# Design review: a minibinder against a glyoxalase/fosfomycin resistance/dioxygenase domain

The target is a glyoxalase/fosfomycin resistance/dioxygenase domain-containing protein from the Bacteroidota/Chlorobiota group.

Target sequence: MRPTKIWANLGVKDVIATRKFYSALGFKPNEGYDKTDEITSFLFGNDDFVINFFVKDSLKNALRGEVADLSKGNEVIFTLWADHKDEADKWAVEVRNGGGKIFDEPAEFGPGYYGFGFSDPDGHKWNVFNC

Starting binder sequence: NELKKELKEFLDQDFDKTKTSKSIYLKDEDKDTNYIVAYRPKNNTFKLIIIDGDTSKREKITEKEAKKIVKEFLKSQ

Structure prediction before any mutation:
């Protein structure tokens, strides 16, 4: 198998709140998929990696099973690259102002590694990385 | 209101007994400057991050200096 595309599908409680959060952070909406209360869709990075945010009932149907309870833990972290420490610090403020939760403040966390970690409204985890 | 509560809690915090990270996000509206005052329990250290437009500075500070910054901001509220 050699598929030419990959994307992610995540479950959320409130699609309108999710759309507001990622829009406030300046992420690019995936036009035509971002206008219902069932799904919002965003493009990430230079290759336009798609993440779809579905209301949990829709994701449950696609999984043929239960949606994970993120209050009990996370398996996935999405990493954003920052070109400089200053950019990472600025993004921490933007995330905090946009209603994200900083779970790991901007800092050096190993020799030559700088960044921070944040959660979206549903508890999906991201970190920002510079090295 | 929420910010004032966070500032007062930070000032009253006994950092010798604090086992979790703490951070305060402050904005000087007149200068359009953002500040992050952070405590790391692992090293018992405080840090100040000053964000001015697209650049920032990162400084290790003392508990006394951290509380002074928070007090000055609380007074301006």
């Amino acid at each position: 198998m050699r598929p030419t595309k990959i994307w992610a599908n995540l479950g959320v409680k409130d699609v309108i709140a999710t759309r507001k959060f990622y829009s406030a952070l300046g992420f690019k909406p995936n036009e035509g998929y971002d206008k219902t209360d069932e799904i919002t869709s965003f493009l990430f990075g230079n290759d336009d990696f798609v993440i779809n945010f579905f209301v949990k009932d829709s994701l449950k149907n696609a999984l043929r099973g239960e949606v994970a309870d993120l209050s009990k833990g996370n398996e996935v972290i999405f990493t954003l690259w920052a070109d400089h420490k200053d950019e990472a610090d600025k993004w921490a403020v933007e995330v905090r102002n946009g209603g994200g939760k900083i779970f790991d403040e901007p800092a050096e966390f190993g020799p030559g590694y700088y960044g921070f970690g944040f959660s979206d409204p549903d508890g999906h985890k991201w970190n920002v990385f510079n090295c | 209101n929420e910010l004032k509560k966070e500032l007062k809690e930070f000032l009253d915090q006994d950092f010798d007994k604090t086992k979790t990270s703490k951070s305060i996000y402050l904005k000087d509206e007149d200068k359009d400057t953002n500040y992050i005052v952070a405590y790391r329990p692992k090293n018992n250290t405080f840090k100040l991050i000053i964000i001015d437009g697209d650049t920032s500075k990162r400084e290790k500070i003392t508990e006394k200096e951290a509380k002074k910054i928070v007090k000055e901001f609380l007074k301006s509220q």

All complexes described here are computed models, so their binding outcomes are predictions rather than measurements.

## 1. Tyr25→Glu

Tyr25→Glu is predicted to bind far worse than the starting design. On the binder's first strand, the tyrosine lies against Val93 and Arg96 of a target helix; with glutamate, the model finds no reliable placement for the binder. A carboxylate could in principle pair with Arg96, but it probably cannot replace a broad ring covering nonpolar surface. The starting design is kept.

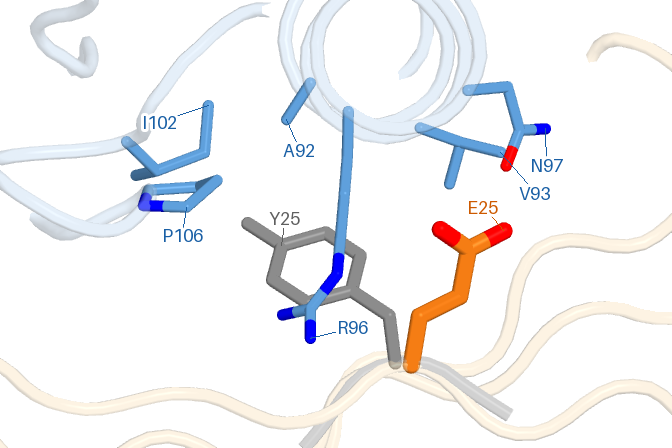
Tyr25→Glu, with the old side chain in gray, the new one in orange and target residues, including Val93 and Arg96, in blue. Only one of the repeated predictions is pictured each time, with dashes for its possible hydrogen bonds; the description keeps to bonds found in a majority of the models.

## 2. Lys47→Arg/Ile51→Val/Glu72→Asp

The calculation favors Lys47→Arg/Ile51→Val/Glu72→Asp over the starting design. On the binder's third strand, Val51 keeps isoleucine's contacts with target Asp89, Lys90 and Val93 despite being a carbon smaller. Binder Arg47 grazes target Pro106 and Ala107, as the lysine did, but no longer Glu108. Position 72, in the binder's second helix, has no lasting target contact either way. These small differences do not explain the gain, and no single mutation can be credited. All three are carried forward in the best design so far.

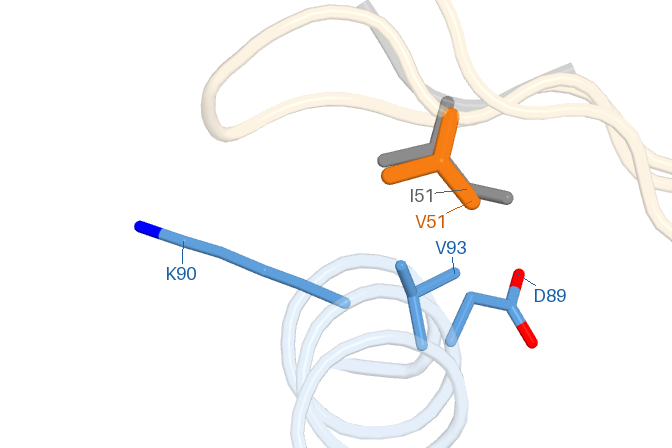
Ile51→Val beside target Asp89, Lys90 and Val93.

## 3. Tyr25→Glu/Arg47→Lys/Arg58→Gln

Compared with the best design so far, Tyr25→Glu/Arg47→Lys/Arg58→Gln is predicted to weaken binding greatly, and it is dropped. No dependable complex emerges. The binder gives up Tyr25, which by now also hydrogen-bonds to target Glu105, and fourth-strand Arg58, whose salt bridges to target Asp86 and Asp89 a neutral glutamine cannot make. Tyr25→Glu was very damaging alone and may suffice here, so the cost of the other mutations is unknown.

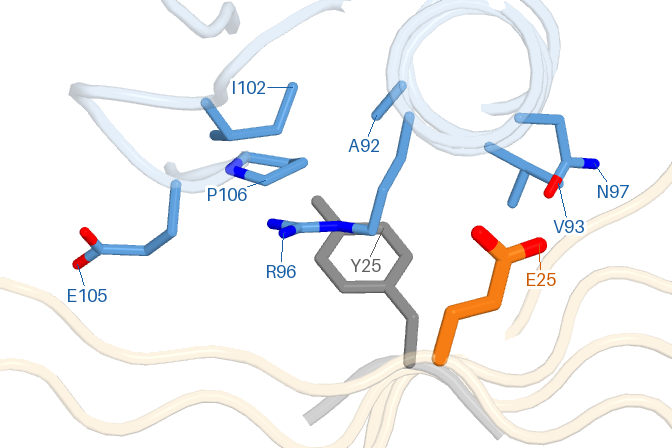
Tyr25→Glu with nearby target residues, including Val93, Arg96 and Glu105.

## 4. Ile49→Tyr

Ile49→Tyr is strongly disfavored by the calculation and is not retained. From the binder's third strand, the isoleucine touches both Asp89 in the target helix and Pro106 in a target loop. The mutant cannot be placed with confidence. A likely reading is that the space between helix and loop accepts a compact aliphatic side chain but not a long, rigid ring.

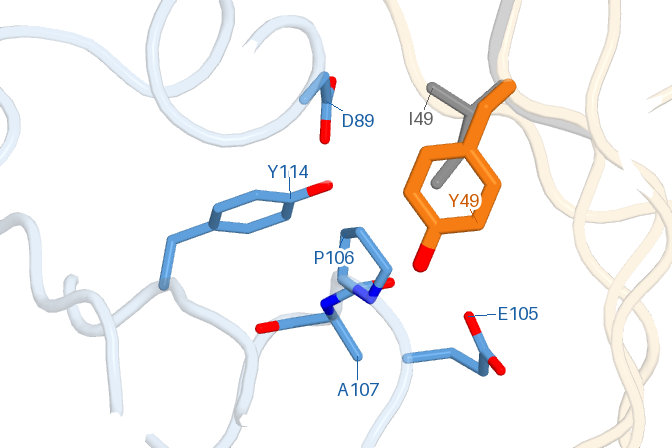
Ile49→Tyr laid onto the earlier design's pose, near target Asp89, Pro106 and Tyr114.

## 5. Asn1→Ser

Predicted binding is essentially unchanged by Asn1→Ser. Neither small polar residue engages the target steadily from the binder's N-terminus, so there is little to gain or lose. Asn1 stays.

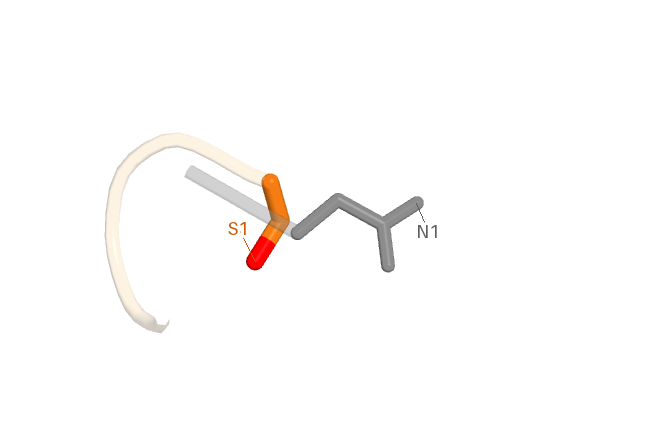
Asn1→Ser, with no target residue close enough to draw.

## 6. Ala38→Gln/Ile49→His/Arg58→Leu

The mutant Ala38→Gln/Ile49→His/Arg58→Leu is predicted to bind much worse and is set aside. Its binding geometry is uncertain, leaving only the old contacts as a guide. Binder Ala38, on the second strand, sits against target Glu105, where glutamine may be crowded. Histidine brings a polar ring to the position facing target Asp89 and Pro106, and leucine removes the charge that paired with target Asp86 and Asp89. Any of these could contribute.

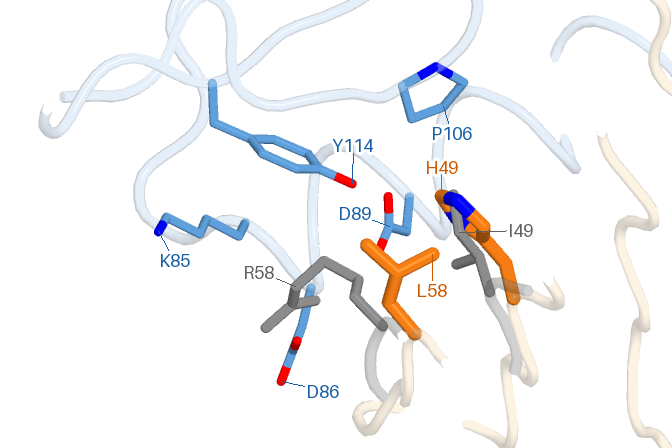
Ile49→His/Arg58→Leu with target Lys85, Asp86, Asp89, Pro106 and Tyr114.

## 7. Ser23→Arg

Ser23→Arg is predicted to impair binding severely, so serine remains. This residue on the binder's first strand touches target Glu105 and hydrogen-bonds to it. Arginine might seem a natural partner for a glutamate, yet the mutant yields no convincing complex. The strand probably runs too close to the target to house so long a side chain, and nearby target Arg96 could add repulsion.

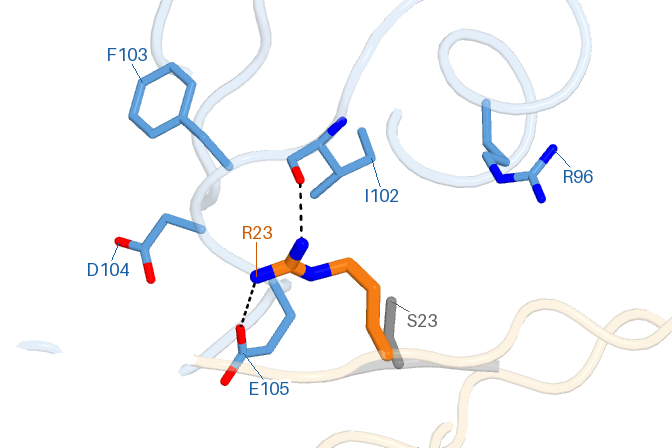
Ser23→Arg near target Arg96, Ile102, Asp104 and Glu105.

## 8. Ile50→Thr

With Ile50→Thr, the design is predicted to bind about as well as before. Although its neighbors on the binder's third strand both meet the target, position 50 makes no sustained contact as either residue. Side chains alternate between the faces of a strand, so this one presumably points away. The mutation is not adopted.

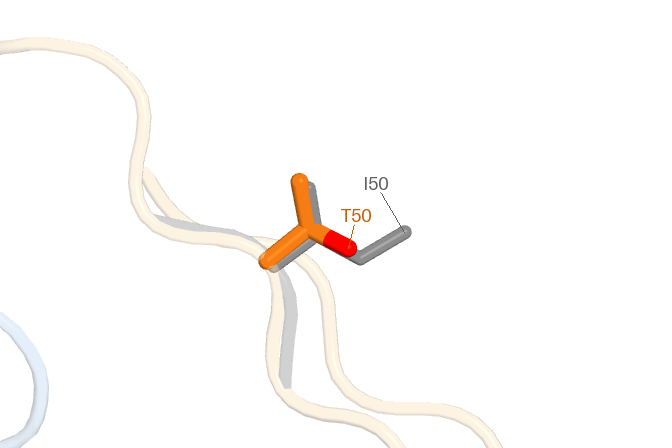
Ile50→Thr, with no target residue within drawing range.

## 9. Arg58→His

The calculation disfavors Arg58→His, and arginine is kept. Binder Arg58 forms salt bridges with target Asp86 and Asp89 while resting against Lys85 and Tyr114. Histidine still touches Tyr114 and hydrogen-bonds to it and to Asp89, but the salt bridges and the Lys85 contact disappear.

Elsewhere, binder Ala38 and Ile49 part from target Glu105 and Pro106, respectively, and binder Ser56 loses its backbone hydrogen bond to target Asp86. A shorter, mostly neutral side chain seems a poor match for this acidic patch, with effects that spread across the interface.

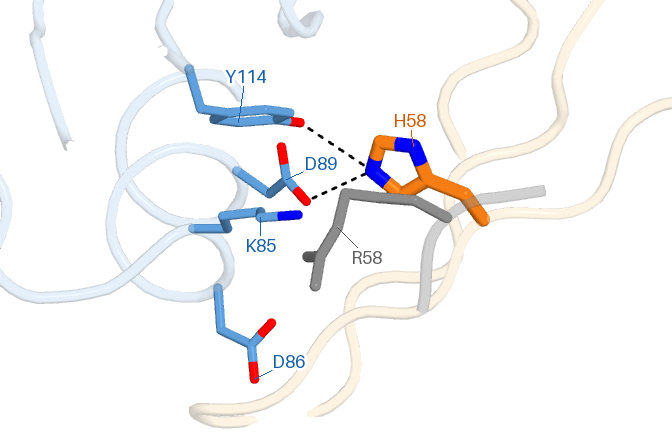
Arg58→His among target Lys85, Asp86, Asp89 and Tyr114.

## 10. Ser23→Gly

Ser23→Gly is predicted to strengthen binding greatly, and the mutant becomes the best design so far. Serine's packing and side-chain hydrogen bond with target Glu105 give way to a hydrogen bond from the glycine backbone to the same residue. Binder Ser21 now touches target Asp104 and hydrogen-bonds to the Glu105 backbone, while binder Tyr25 gains packing against Glu105.

Removing the side chain plausibly lets the first strand settle closer to the target loop, which also fits the poor prediction for arginine. A side chain can make a hydrogen bond and still stand in the way of a better arrangement.

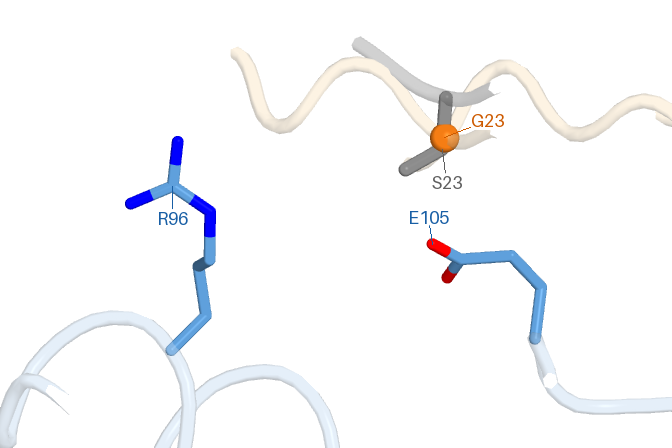
Ser23→Gly beside target Arg96 and Glu105.

## 11. Asp12→Asn/Gln13→Met/Lys19→Thr

Asp12→Asn/Gln13→Met/Lys19→Thr makes no appreciable difference to predicted binding and is not carried forward. Position 12 is in the binder's first helix, and positions 13 and 19 are in the following loop. None holds a target contact before or after, which probably explains why the altered charge and polarity matter so little.

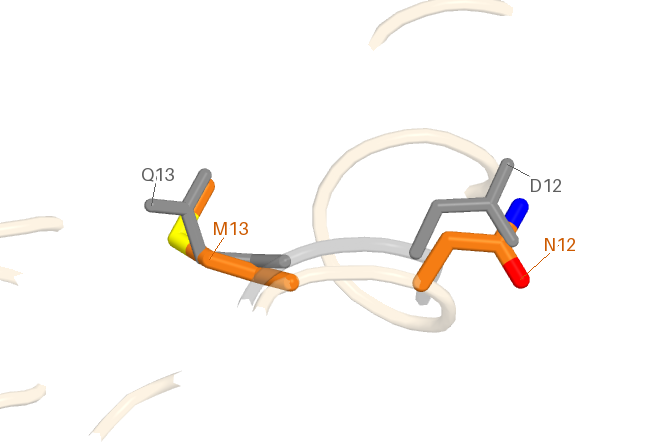
Asp12→Asn/Gln13→Met, with no target residue near enough to show.

## 12. Lys22→Arg

The calculation is indifferent to Lys22→Arg, so lysine stays. Either residue only brushes target Glu105 from the binder's first strand. The positive charge is preserved, and the guanidinium group does not turn this glancing contact into a salt bridge.

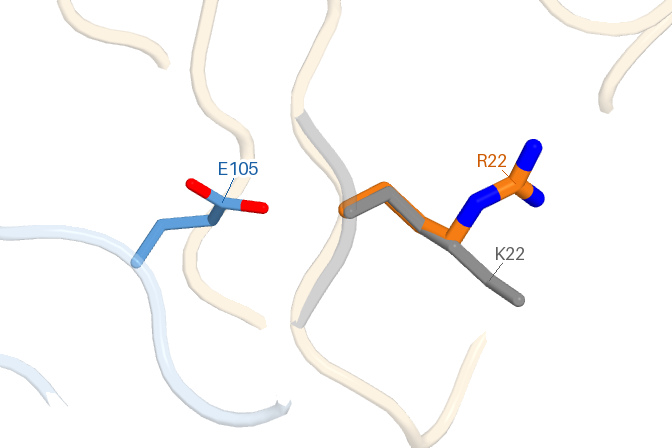
Lys22→Arg near target Glu105.

## 13. Asn44→Asp

Asn44→Asp is predicted to leave binding much as it was. The mutation adds a negative charge with little change in shape, at a point on the binder's third strand where neither residue has a steady target partner. The best design so far keeps asparagine.

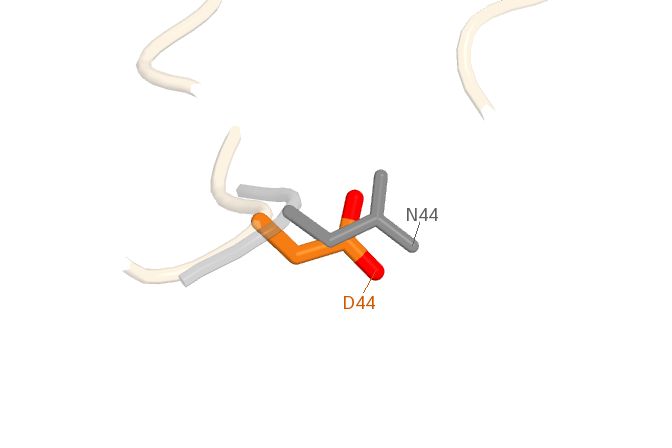
Asn44→Asp, with no target residue close enough to appear.

## 14. Glu6→Ile/Gly23→Trp/Ile49→Phe

Far weaker binding is predicted for Glu6→Ile/Gly23→Trp/Ile49→Phe, which is discarded. The model settles on no trustworthy arrangement. Isoleucine cannot keep the salt bridge from Glu6, in the binder's first helix, to target Arg96. Tryptophan adds bulk where the binder backbone meets target Glu105, and phenylalanine puts a ring at the position facing target Asp89 and Pro106. Crowding would agree with Ser23→Arg and Ile49→Tyr, though this mutant cannot separate the causes.

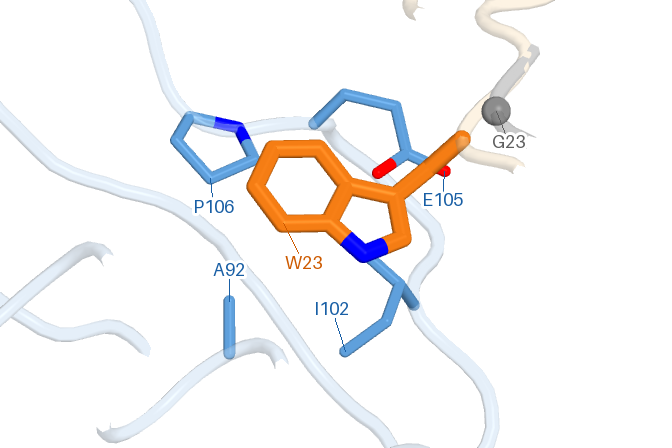
Gly23→Trp laid onto the earlier design's pose, with target Ala92, Ile102, Glu105 and Pro106.

## 15. Tyr25→Trp

Tyr25→Trp is predicted to bind worse, and tyrosine is retained. In the best design so far, binder Tyr25 nestles among target Ala92, Val93, Arg96, Ile102 and Glu105, hydrogen-bonding to the last. Tryptophan keeps that bond and most of the packing, exchanging Glu105 for Pro106.

The losses fall mainly on other binder residues: Glu6 no longer pairs with target Arg96, Ile36 leaves target Val93, and Val51 leaves target Lys90. The larger ring appears to fit only by displacing the contacts around it.

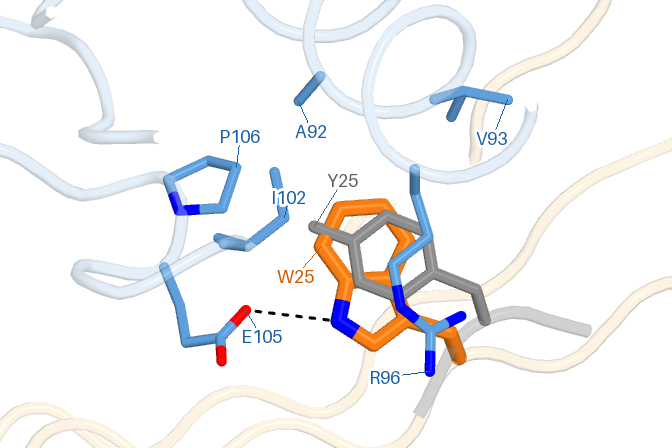
Tyr25→Trp among target Ala92, Val93, Arg96, Ile102, Glu105 and Pro106.

## 16. Glu6→Lys/Arg40→Tyr/Arg47→His

Together, Glu6→Lys/Arg40→Tyr/Arg47→His are predicted to impair binding, and none is kept. Binder Lys6 puts a positive charge near target Arg96 in place of a salt bridge. On the binder's second strand, Arg40 touches target Ala107 and hydrogen-bonds to the Glu108 backbone; tyrosine instead lies along Glu105, Pro106 and Ala107 and bonds to the Pro106 backbone. Binder His47 loses arginine's contact with Ala107.

Binder Ser21 also shifts from target Asp104 to Glu105, and binder Ser56 loses its backbone bond to target Asp86. Binder Arg58 gains hydrogen bonds to target Tyr114 and the Pro106 backbone but leaves Lys85. Repulsion at position 6 is a plausible cost, although its share cannot be isolated.

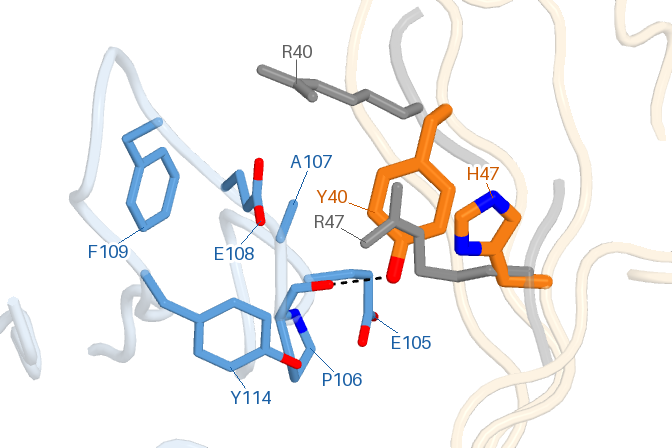
Arg40→Tyr/Arg47→His near target Glu105, Pro106, Ala107 and Glu108.

## 17. Tyr25→His/Ile36→Arg/Asp54→Asn

The calculation heavily disfavors Tyr25→His/Ile36→Arg/Asp54→Asn, so the best design so far stands. No credible binding geometry is found. Histidine offers less surface than binder Tyr25, and arginine introduces a charge where Ile36, on the binder's second strand, meets nonpolar target Val93. Asparagine cannot maintain the salt bridge from binder loop residue Asp54 to target Lys90. Each could loosen the hold on the target helix, but none is tested alone.

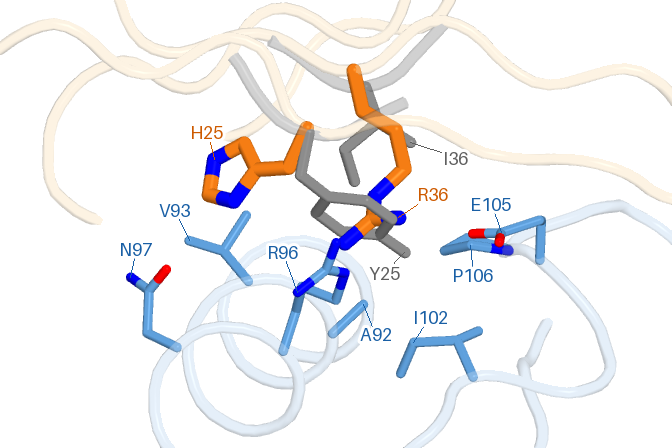
Tyr25→His/Ile36→Arg laid onto the earlier design's pose, near target Val93, Arg96 and Asn97.

## 18. Val51→Met

Val51→Met is predicted to weaken binding, and valine stays. Methionine preserves the contacts with target Asp89 and Val93 but not Lys90. Binder Tyr25 also loses touch with target Ile102, and binder Ser56 loses its packing against target Asp86. Since both isoleucine and valine reach Lys90, a compact β-branched side chain seems to suit this helix surface better than a long, flexible one.

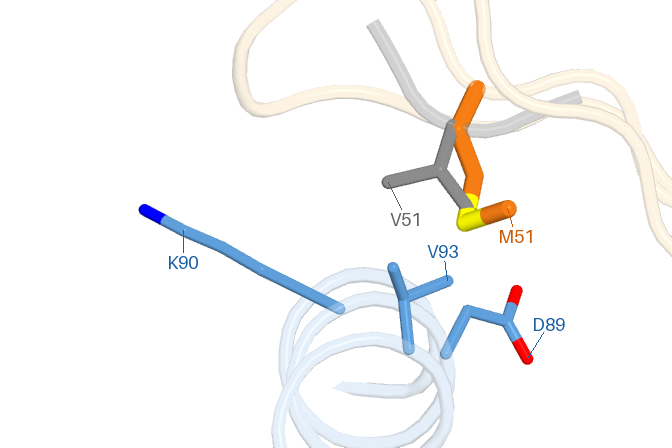
Val51→Met beside target Asp89, Lys90 and Val93.

## The best design and what the target favors

The best design overall is mutant 10, which carries Ser23→Gly/Lys47→Arg/Ile51→Val/Glu72→Asp and is predicted to bind far better than the start, with a confidently modeled interface.

Final binder sequence: NELKKELKEFLDQDFDKTKTSKGIYLKDEDKDTNYIVAYRPKNNTFRLIIVDGDTSKREKITEKEAKKIVKDFLKSQ

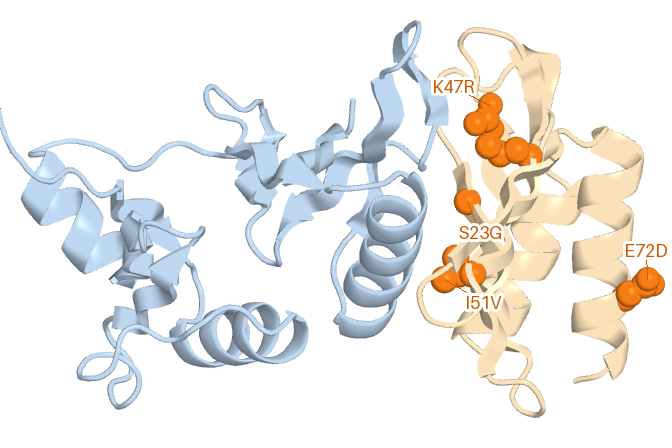
The whole final complex, with the target in pale blue, the binder in pale orange and side chains that differ from the start as orange spheres.

The predictions favor a binder sheet that fits closely over the target helix around Val93 and the target loop around Glu105. At its center, they prefer tyrosine at binder position 25, where tryptophan is worse and glutamate far worse. Compact aliphatic residues complete this surface: binder Ile36, Ile49 and Val51, with Asn34 and Ala38 alongside. Glycine at binder position 23 is the only gain traceable to one mutation, apparently because it lets that backbone and Ser21 engage the target loop.

Around this center, the favored design matches the target's charges: binder Glu6 with target Arg96, binder Asp54 with target Lys90, and binder Arg58 with target Asp86 and Asp89, which also accept hydrogen bonds from binder Ser56. Among these binder residues, only Arg58 is tested by a single mutation. Binder Arg40 and Arg47 extend the interface to target Ala107.

The mutations tried at binder positions 1, 12, 13, 19, 22, 44 and 50 leave predicted binding about the same. The calculation disfavors bulk at position 23, a ring at 49, methionine at 51 and loss of the arginine at 58. On the weaker evidence of combined mutations, it also argues against a positive charge at position 6 or 36.